Fitting a nanobody to the strand and helix of Rpo11

How do you cover a greasy patch when its rim carries charges of both signs? That is the problem posed by this site on Rpo11, a subunit of DNA-directed RNA polymerase from Thermoprotei, where a strand and a helix present hydrophobic side chains among acidic and basic ones. Every structure and binding outcome here comes from computation, not experiment.

The target: MSIDLIPRIKIEKRNDRELIFTLTGDQHGIPNLISKLAIRKPYVSYAAYIVDHPQTSQPRVVIITDGTRDPVDVLIEILIEAKTYAQNLKEAIEKLL

The starting nanobody: EVQLLESGGGEVQPGGSLRLSCAASGFTFSDYYMSWYRQAPGKQREWVSTINSDGRASYAESVKGRFTISRDNAKNTLYLQMSSLRAEDTAVYYCATPAEPNEISIFDGGIKYWGQGTLVTVKP

In silico complex, binder last:
């Protein structure tokens, strides 16, 4: 069995300031992390992780920027940042074994 | 059937330039986010650049300012203009796209369709 730690991202709405997307094949941890990393960016006006029906719907993430950055570029920055943290953690664990 | 066919690889001196092309067929090219990935010898395949269906581009930090991704939807062709090439840019370059329109990924696990690759060698 393998664990797919890489989310597949389906865009539901996108314009110059707003991005709404879902993550398929994922549980609630990664969408929440993405929203929390997004709201730390100075060019992000709003970011939220939304679950309308926790038992039946996939979580939705909203990112709204201040207009100085494309929200898809913001998402890509966040995904690269998250991958770097996971790689650094993996390398640290391997040195202890 | 979906096909992605890369071309334009070759040998180049440091500081030189190359333009890669990817001919796409078997799907509605203009609806898909398209990407370039690369794999250096002994390394994992890594994301290089993505261009959205509306023509907006994003780049890995290691290539930002040196590489330009573009697309010609009338010709179903994806391009990567590479300049200021360095030895660490030596890799097989792949054209790639996810399984569905409106999907985006910067990780190879999120990609469904891959080209065969074209080799870029930057001589030391």
């Amino acid at each position: 069995m393998s664990i797919d730690l890489i989310p597949r991202i389906k865009i539901e709405k996108r314009n110059d300031r707003e991005l709404i997307f879902t993550l398929t094949g994922d549980q609630h941890g990664i969408p929440n992390l993405i929203s929390k990393l997004a709201i730390r960016k100075p060019y992000v006006s709003y970011a939220a992780y939304i679950v309308d029906h926790p038992q039946t719907s996939q979580p939705r993430v909203v990112i709204i920027t201040d207009g100085t950055r494309d929200p898809v570029d913001v998402l890509i920055e966040i995904l690269i940042e998250a991958k770097t943290y996971a790689q650094n953690l993996k390398e640290a664990i391997e040195k202890l074994l | 059937e979906v096909q992605l066919l890369e071309s334009g690889g070759g040998e180049v001196q440091p500081g030189g330039s190359l333009r890669l092309s990817c001919a796409a067929s078997g799907f509605t090219f203009s609806d898909y986010y398209m990407s370039w990935y690369r794999q250096a010898p002994g390394k994992q395949r890594e994301w290089v650049s993505t261009i959205n269906s509306d023509g907006r581009a994003s780049y890995a930090e290691s290539v930002k300012g040196r590489f330009t991704i573009s697309r010609d939807n009338a010709k179903n062709t994806l391009y990567l203009q590479m300049s200021s090439l360095r030895a660490e840019d030596t890799a097989v370059y792949y054209c790639a796209t996810p399984a569905e329109p409106n999907e985006i990924s910067i990780f190879d696990g999120g990609i469904k369709y891959w080209g065969q690759g074209t080799l870029v060698t930057v001589k030391p």

In the starting model, the nanobody's CDR3 loop pairs with the target's strand through N102 and I104, and lays I106 and F107 against the helix. Y33 in CDR1 and W47 in the framework meet the target's I11 and I76, respectively, while R56 and S58 in CDR2 face the charged rim. Each mutant is built on the best design so far, the incumbent, and compared with it. All edits are to the nanobody.

Q: What does N52D do in CDR2?

A: Computed binding goes up sharply. The asparagine only grazes the target's R14, whereas aspartate settles against it and forms a salt bridge. The two side chains are nearly the same size, so the gain probably comes from placing a negative charge beside the arginine. This mutant becomes the incumbent.

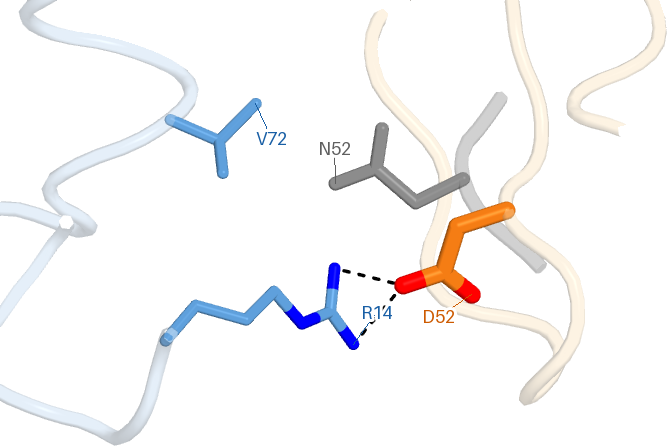
N52D near the target's R14 and V72, with the old side chain gray, the new one orange and target residues blue. Here and below, any dashes link polar atoms that lie close in one sampled model; the discussion ignores those that don't recur across predictions.

Q: What about D54Y in CDR2 with F107L in CDR3?

A: The pair is predicted to bind far worse. D54 has no steady contact with the target, while F107 rests against the target's I6, L79 and K83. The mutant cannot be placed reliably. Losing the phenyl ring is the more obvious suspect, but this comparison cannot separate the edits, and neither is kept.

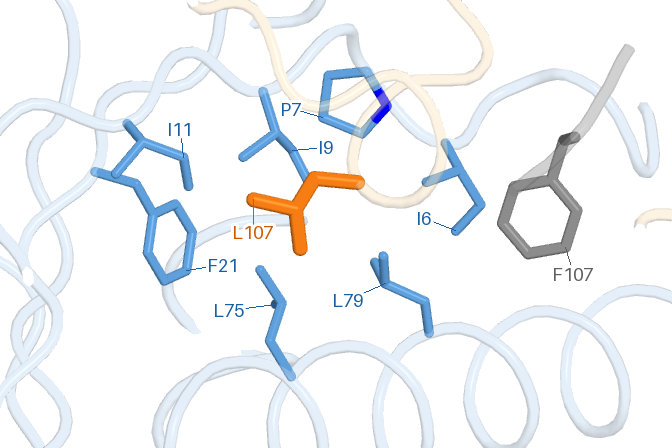
F107L laid onto the incumbent's pose, near the target's I6, I9 and L79.

Q: How do E103Q and F107Y, both in CDR3, fare?

A: Predicted affinity decreases steeply. E103 lies against the target's R8 and K10 and forms a salt bridge with R8. Glutamine removes that charge, while tyrosine adds a hydroxyl to a ring beside the target's nonpolar I6 and L79. Either could be costly, and there is no dependable pose to tell us more.

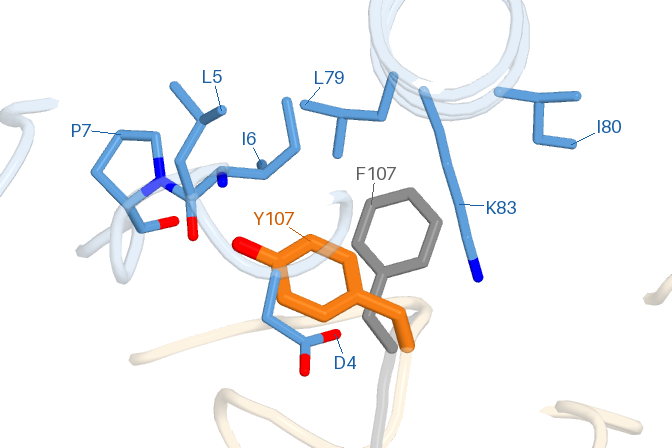
F107Y overlaid on the incumbent's pose, with the target's I6, L79 and K83.

Q: And F107L alone?

A: It is predicted to weaken binding greatly, so the earlier pair's loss does not require D54Y. Leucine is still hydrophobic, but it may not span the target's I6, L79 and K83 as the broad, flat ring does. Its own contacts remain uncertain.

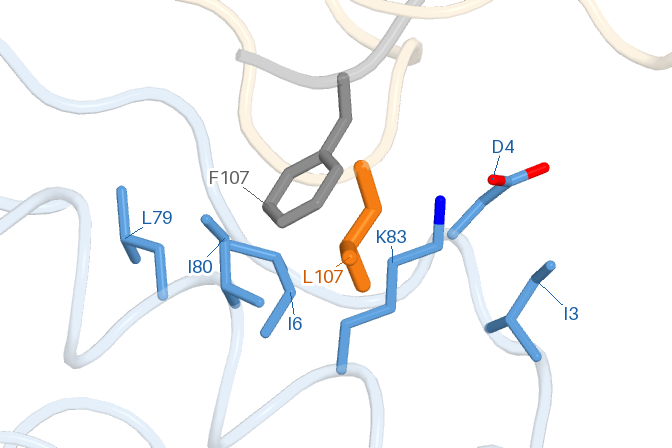
F107L placed in the incumbent's pose, beside the target's I6, L79, I80 and K83.

Q: What happens with R56Y in CDR2?

A: Computed binding drops a long way. R56 sits against the target's R14, an apparently awkward meeting of positive charges. Tyrosine removes that repulsion, yet leaves the complex without a convincing arrangement. The incumbent's contacts do not explain the preference for arginine.

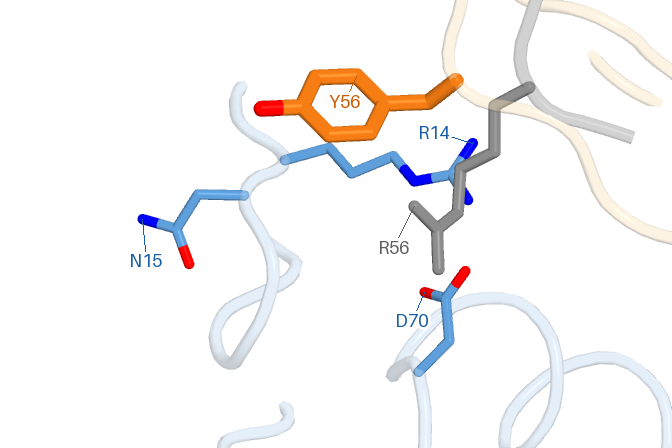
R56Y with the target's R14, N15 and D70.

Q: What comes of combining S58D in CDR2 and P101S in CDR3?

A: Together they are predicted to be very harmful. S58 hydrogen-bonds to the target's D73, and P101 just brushes the target's K10. Aspartate could repel D73, and losing proline could loosen the loop, but with two edits and no trustworthy pose, both ideas are inferences.

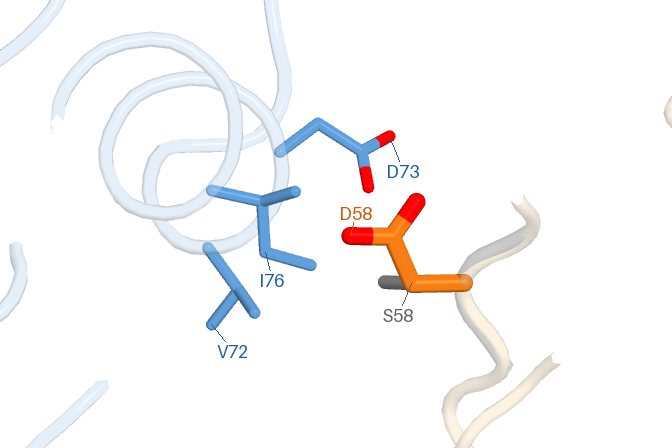
S58D superimposed on the incumbent's pose, near the target's V72, D73 and I76.

Q: How does D52G with F107T compare?

A: This mutant is predicted to bind worse. Glycine gives up the salt bridge to the target's R14, although the nanobody's D54 now forms one and Y33 adds a hydrogen bond to the same arginine. T107 keeps contact with the target's I6 and hydrogen-bonds to its D4, but lets go of L79 and K83 on the helix. The replacement bonds may be why the loss is milder than with F107L alone. The N52D incumbent stays.

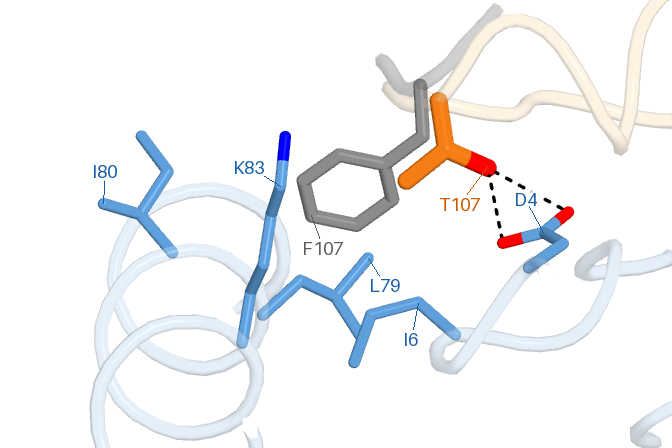
F107T among the target's D4, I6, L79 and K83.

Q: What is the effect of N102Y in CDR3?

A: Predicted affinity falls sharply. N102 makes a backbone-to-backbone hydrogen bond with the target's I11, which tyrosine could in principle keep, so that contact alone does not explain the loss. No reliable pose emerges. Perhaps the small asparagine supports a loop shape that bulkier residues disturb.

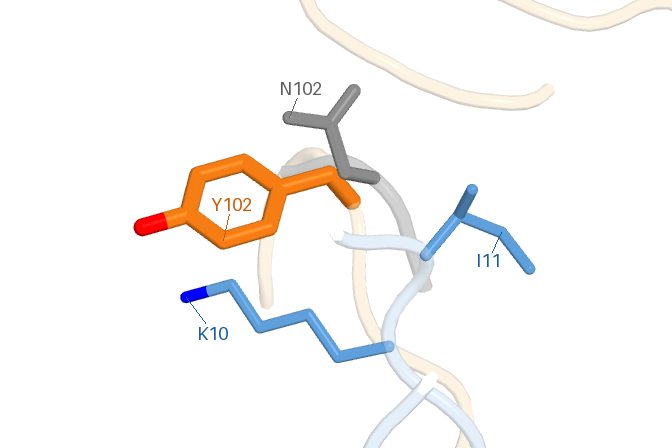
N102Y laid onto the incumbent's pose, next to the target's K10 and I11.

Q: What if Y33V in CDR1 comes with E100M in CDR3?

A: Binding is predicted to weaken greatly. The Y33 ring leans on the target's I11, while E100 only skims the target's R8. Valine shortens the reach to I11, and methionine removes a negative charge near a basic strand. The mutant's placement is uncertain, and either edit could contribute.

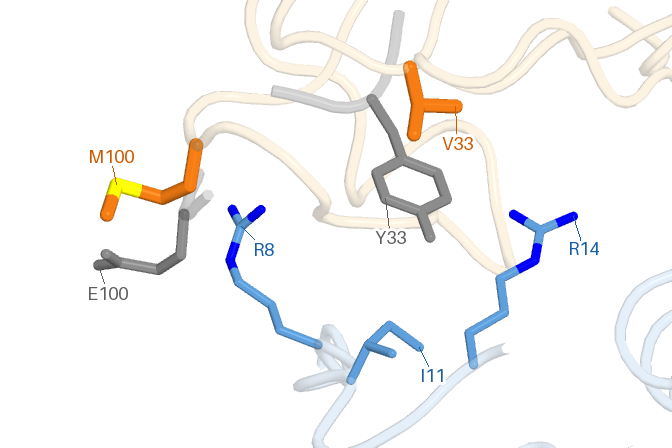
Y33V and E100M with the target's R8, I11 and R14.

Q: How does Y33A fare by itself?

A: It is predicted to bind much worse. Alanine leaves just a methyl group where a ring covered the target's I11. Although the new contacts cannot be read with confidence, this single edit suggests that the ring's surface matters.

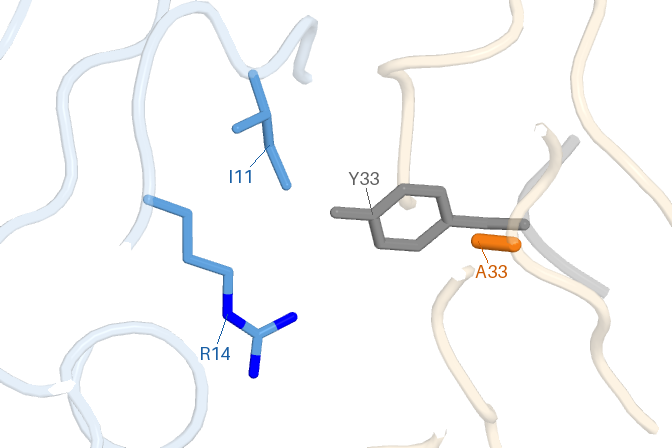
Y33A beside the target's I11 and R14.

Q: What does S58I do?

A: Computed binding goes down steeply. Isoleucine trades the hydrogen bond to the target's D73 for nonpolar contact with its I76. Elsewhere, the nanobody's N102 takes over from E103 in touching the target's K10. The new hydrophobic contact apparently does not repay taking a polar partner away from D73.

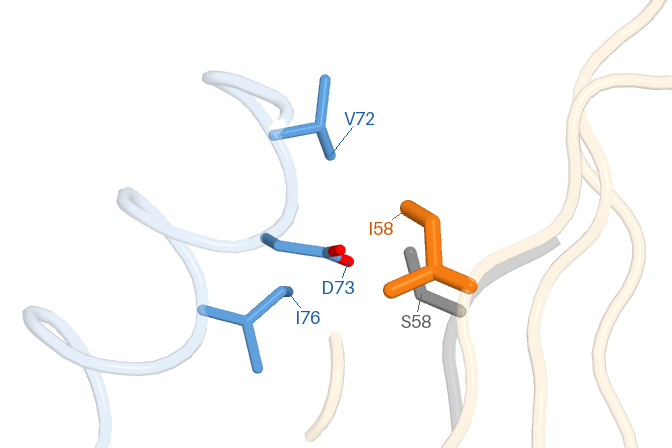
S58I with the target's V72, D73 and I76.

Q: What about Y33W in CDR1 with I104L in CDR3?

A: Predicted affinity increases. Tryptophan keeps tyrosine's contact with the target's I11 and also reaches its R14 and V72, spanning strand and helix. L104 retains both the backbone hydrogen bond and the packing with the target's I9, but loses the contact I104 had with I11. The wider ring is a plausible source of the gain, though neither edit is tested alone. Both join N52D in the new incumbent.

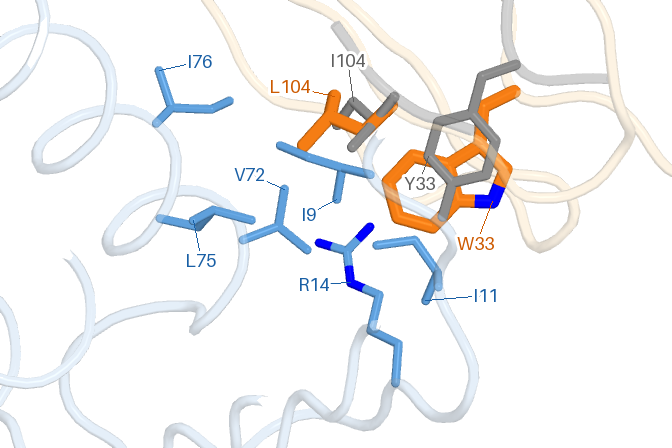
Y33W and I104L with the target's I9, I11, R14 and V72.

Q: How do R56W and E103D work together?

A: They are predicted to be strongly harmful. In this incumbent, R56 lies along the target's R14 and forms a salt bridge with its D16, while E103 pairs with the target's R8 and touches K10. Tryptophan cannot make the first bridge, and the shorter aspartate may struggle to make the second. The model offers no firm pose to check either idea.

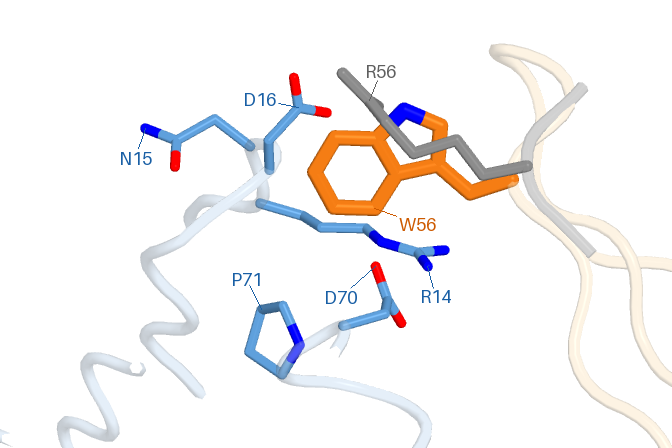
R56W overlaid on the incumbent's pose, near the target's R14, D16 and D70.

Q: What follows from N102I with I106Y in CDR3?

A: The mutant is predicted to bind far worse. N102 holds the backbone of the target's I11, and I106 nestles among the target's I76, L79 and I80. A longer, polar-tipped tyrosine may suit that aliphatic patch poorly, but the complex is unresolved and the blame cannot be assigned.

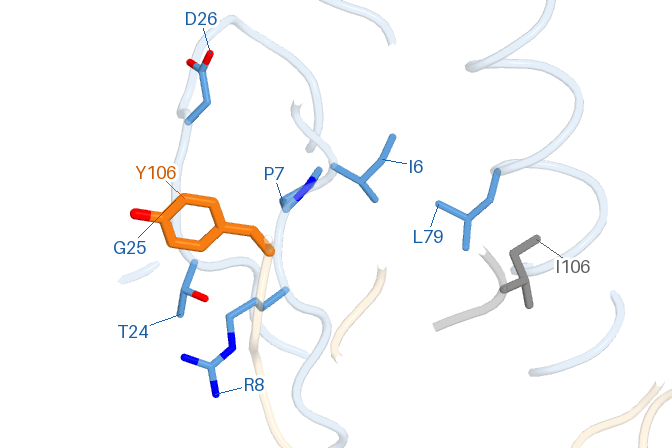
I106Y laid onto the incumbent's pose, with the target's I6, P7, R8 and L79.

Q: And N102I on its own?

A: Computed binding again falls a long way, which leaves the separate effect of I106Y unknown. As with tyrosine here, there is no credible pose. A branched, hydrophobic side chain may disfavor the loop shape that presents the backbone to the target's I11.

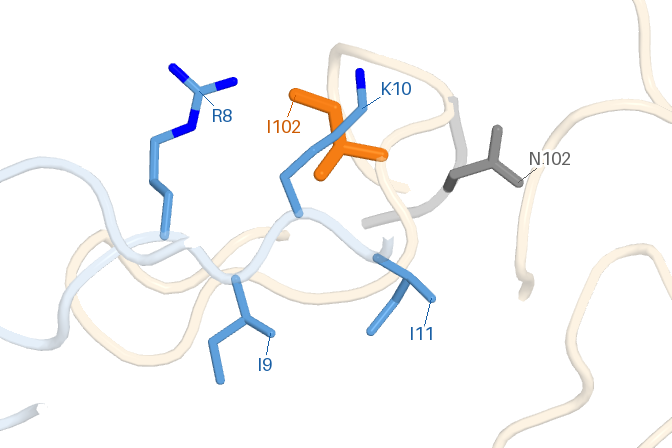
N102I placed in the incumbent's pose, along the target's R8, I9, K10 and I11.

Q: What does E103W change?

A: The edit is predicted to weaken binding severely. Glutamate complements the target's R8 and K10, whereas tryptophan is bulky and neutral. Where it would sit is unclear, but losing the salt bridge to R8 is a likely cost.

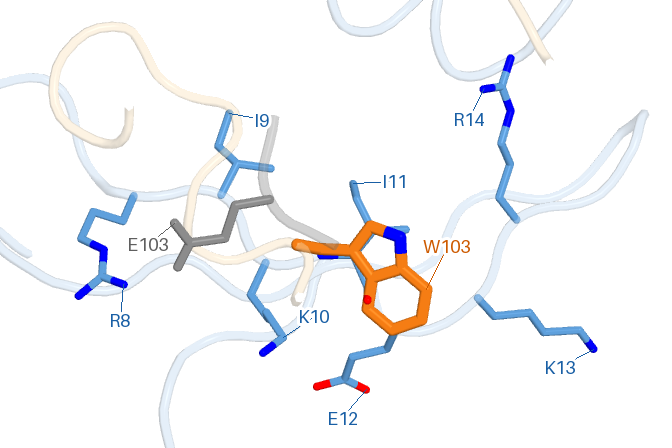
E103W superimposed on the incumbent's pose, beside the target's residues R8 through R14.

Q: How does CDR2 respond to D52K with R56W?

A: Predicted affinity decreases greatly. Lysine replaces the salt bridge to the target's R14 with a like charge beside it. W56 spreads over the target's R14, D70, V72 and D73 and hydrogen-bonds to D70, but the bridge to D16 is gone. The added surface seems unable to offset the poorer charge pairing.

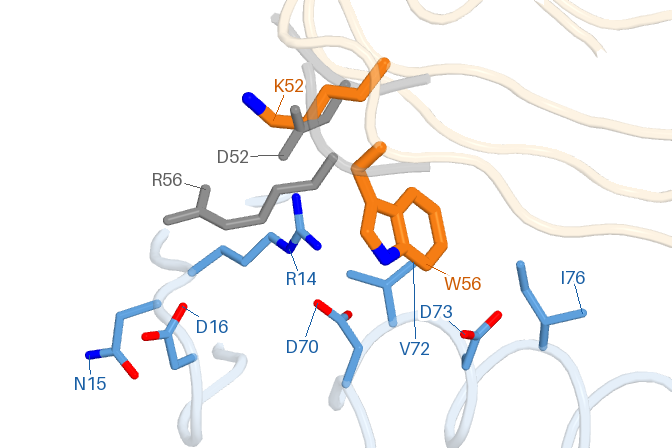
D52K and R56W with the target's R14, D16, D70, V72 and D73.

Q: What happens when R56Y is paired with S58G?

A: Computed binding goes down by a large margin. The edits remove the side chains that bond to the target's D16 and D73, and the model finds no settled placement. R56Y alone was already predicted to be very harmful in the previous incumbent, so glycine's share is unknown.

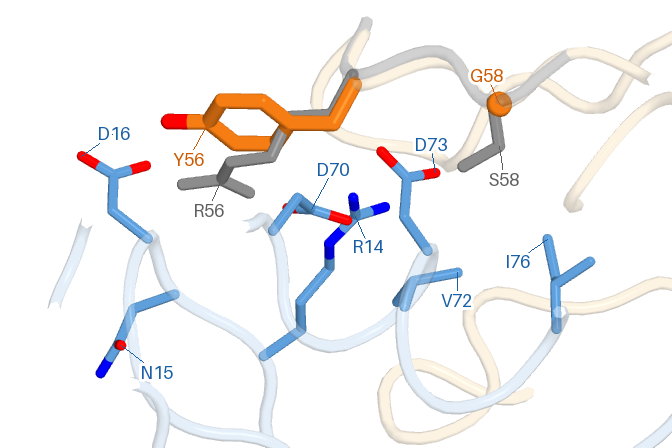
R56Y and S58G laid onto the incumbent's pose, near the target's R14, D16 and D73.

The best design overall carries Y33W, N52D and I104L. It is predicted to bind far better than the start, with moderate confidence in the modelled interface.

Its sequence: EVQLLESGGGEVQPGGSLRLSCAASGFTFSDYWMSWYRQAPGKQREWVSTIDSDGRASYAESVKGRFTISRDNAKNTLYLQMSSLRAEDTAVYYCATPAEPNELSIFDGGIKYWGQGTLVTVKP

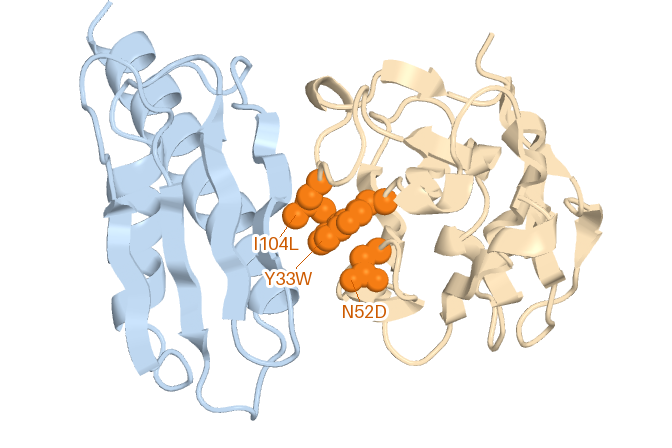
The whole final complex, with the target pale blue, the nanobody pale orange and the side chains from Y33W, N52D and I104L as orange spheres.

Along the target's strand, the predictions favor backbone pairing supported by acidic side chains. The nanobody's N102 and L104 hydrogen-bond to the target's I11 and I9, with P101 adding a backbone hydrogen bond to K10. Aspartate at nanobody position 52 answers the target's R14, the clearest single-edit gain, and glutamate at 103 answers its R8.

Over the hydrophobic surface, they favor a large aromatic at nanobody position 33, reaching the target's I11 and V72, and phenylalanine at 107, against its I6, L79 and K83. The nanobody's W47 and I106 cover the helix around the target's I76, though neither is edited alone. At the acidic rim, the preferred design keeps arginine at 56 for the target's D16 and a small hydrogen-bonding serine at 58 for its D73.

The predictions argue against shrinking the nanobody's rings at 33 and 107, putting bulky hydrophobic residues at 56, 58, 102 or 103, and giving up the negative charge at 52. On this site, extra contact is not expected to help when it costs a well-placed polar partner.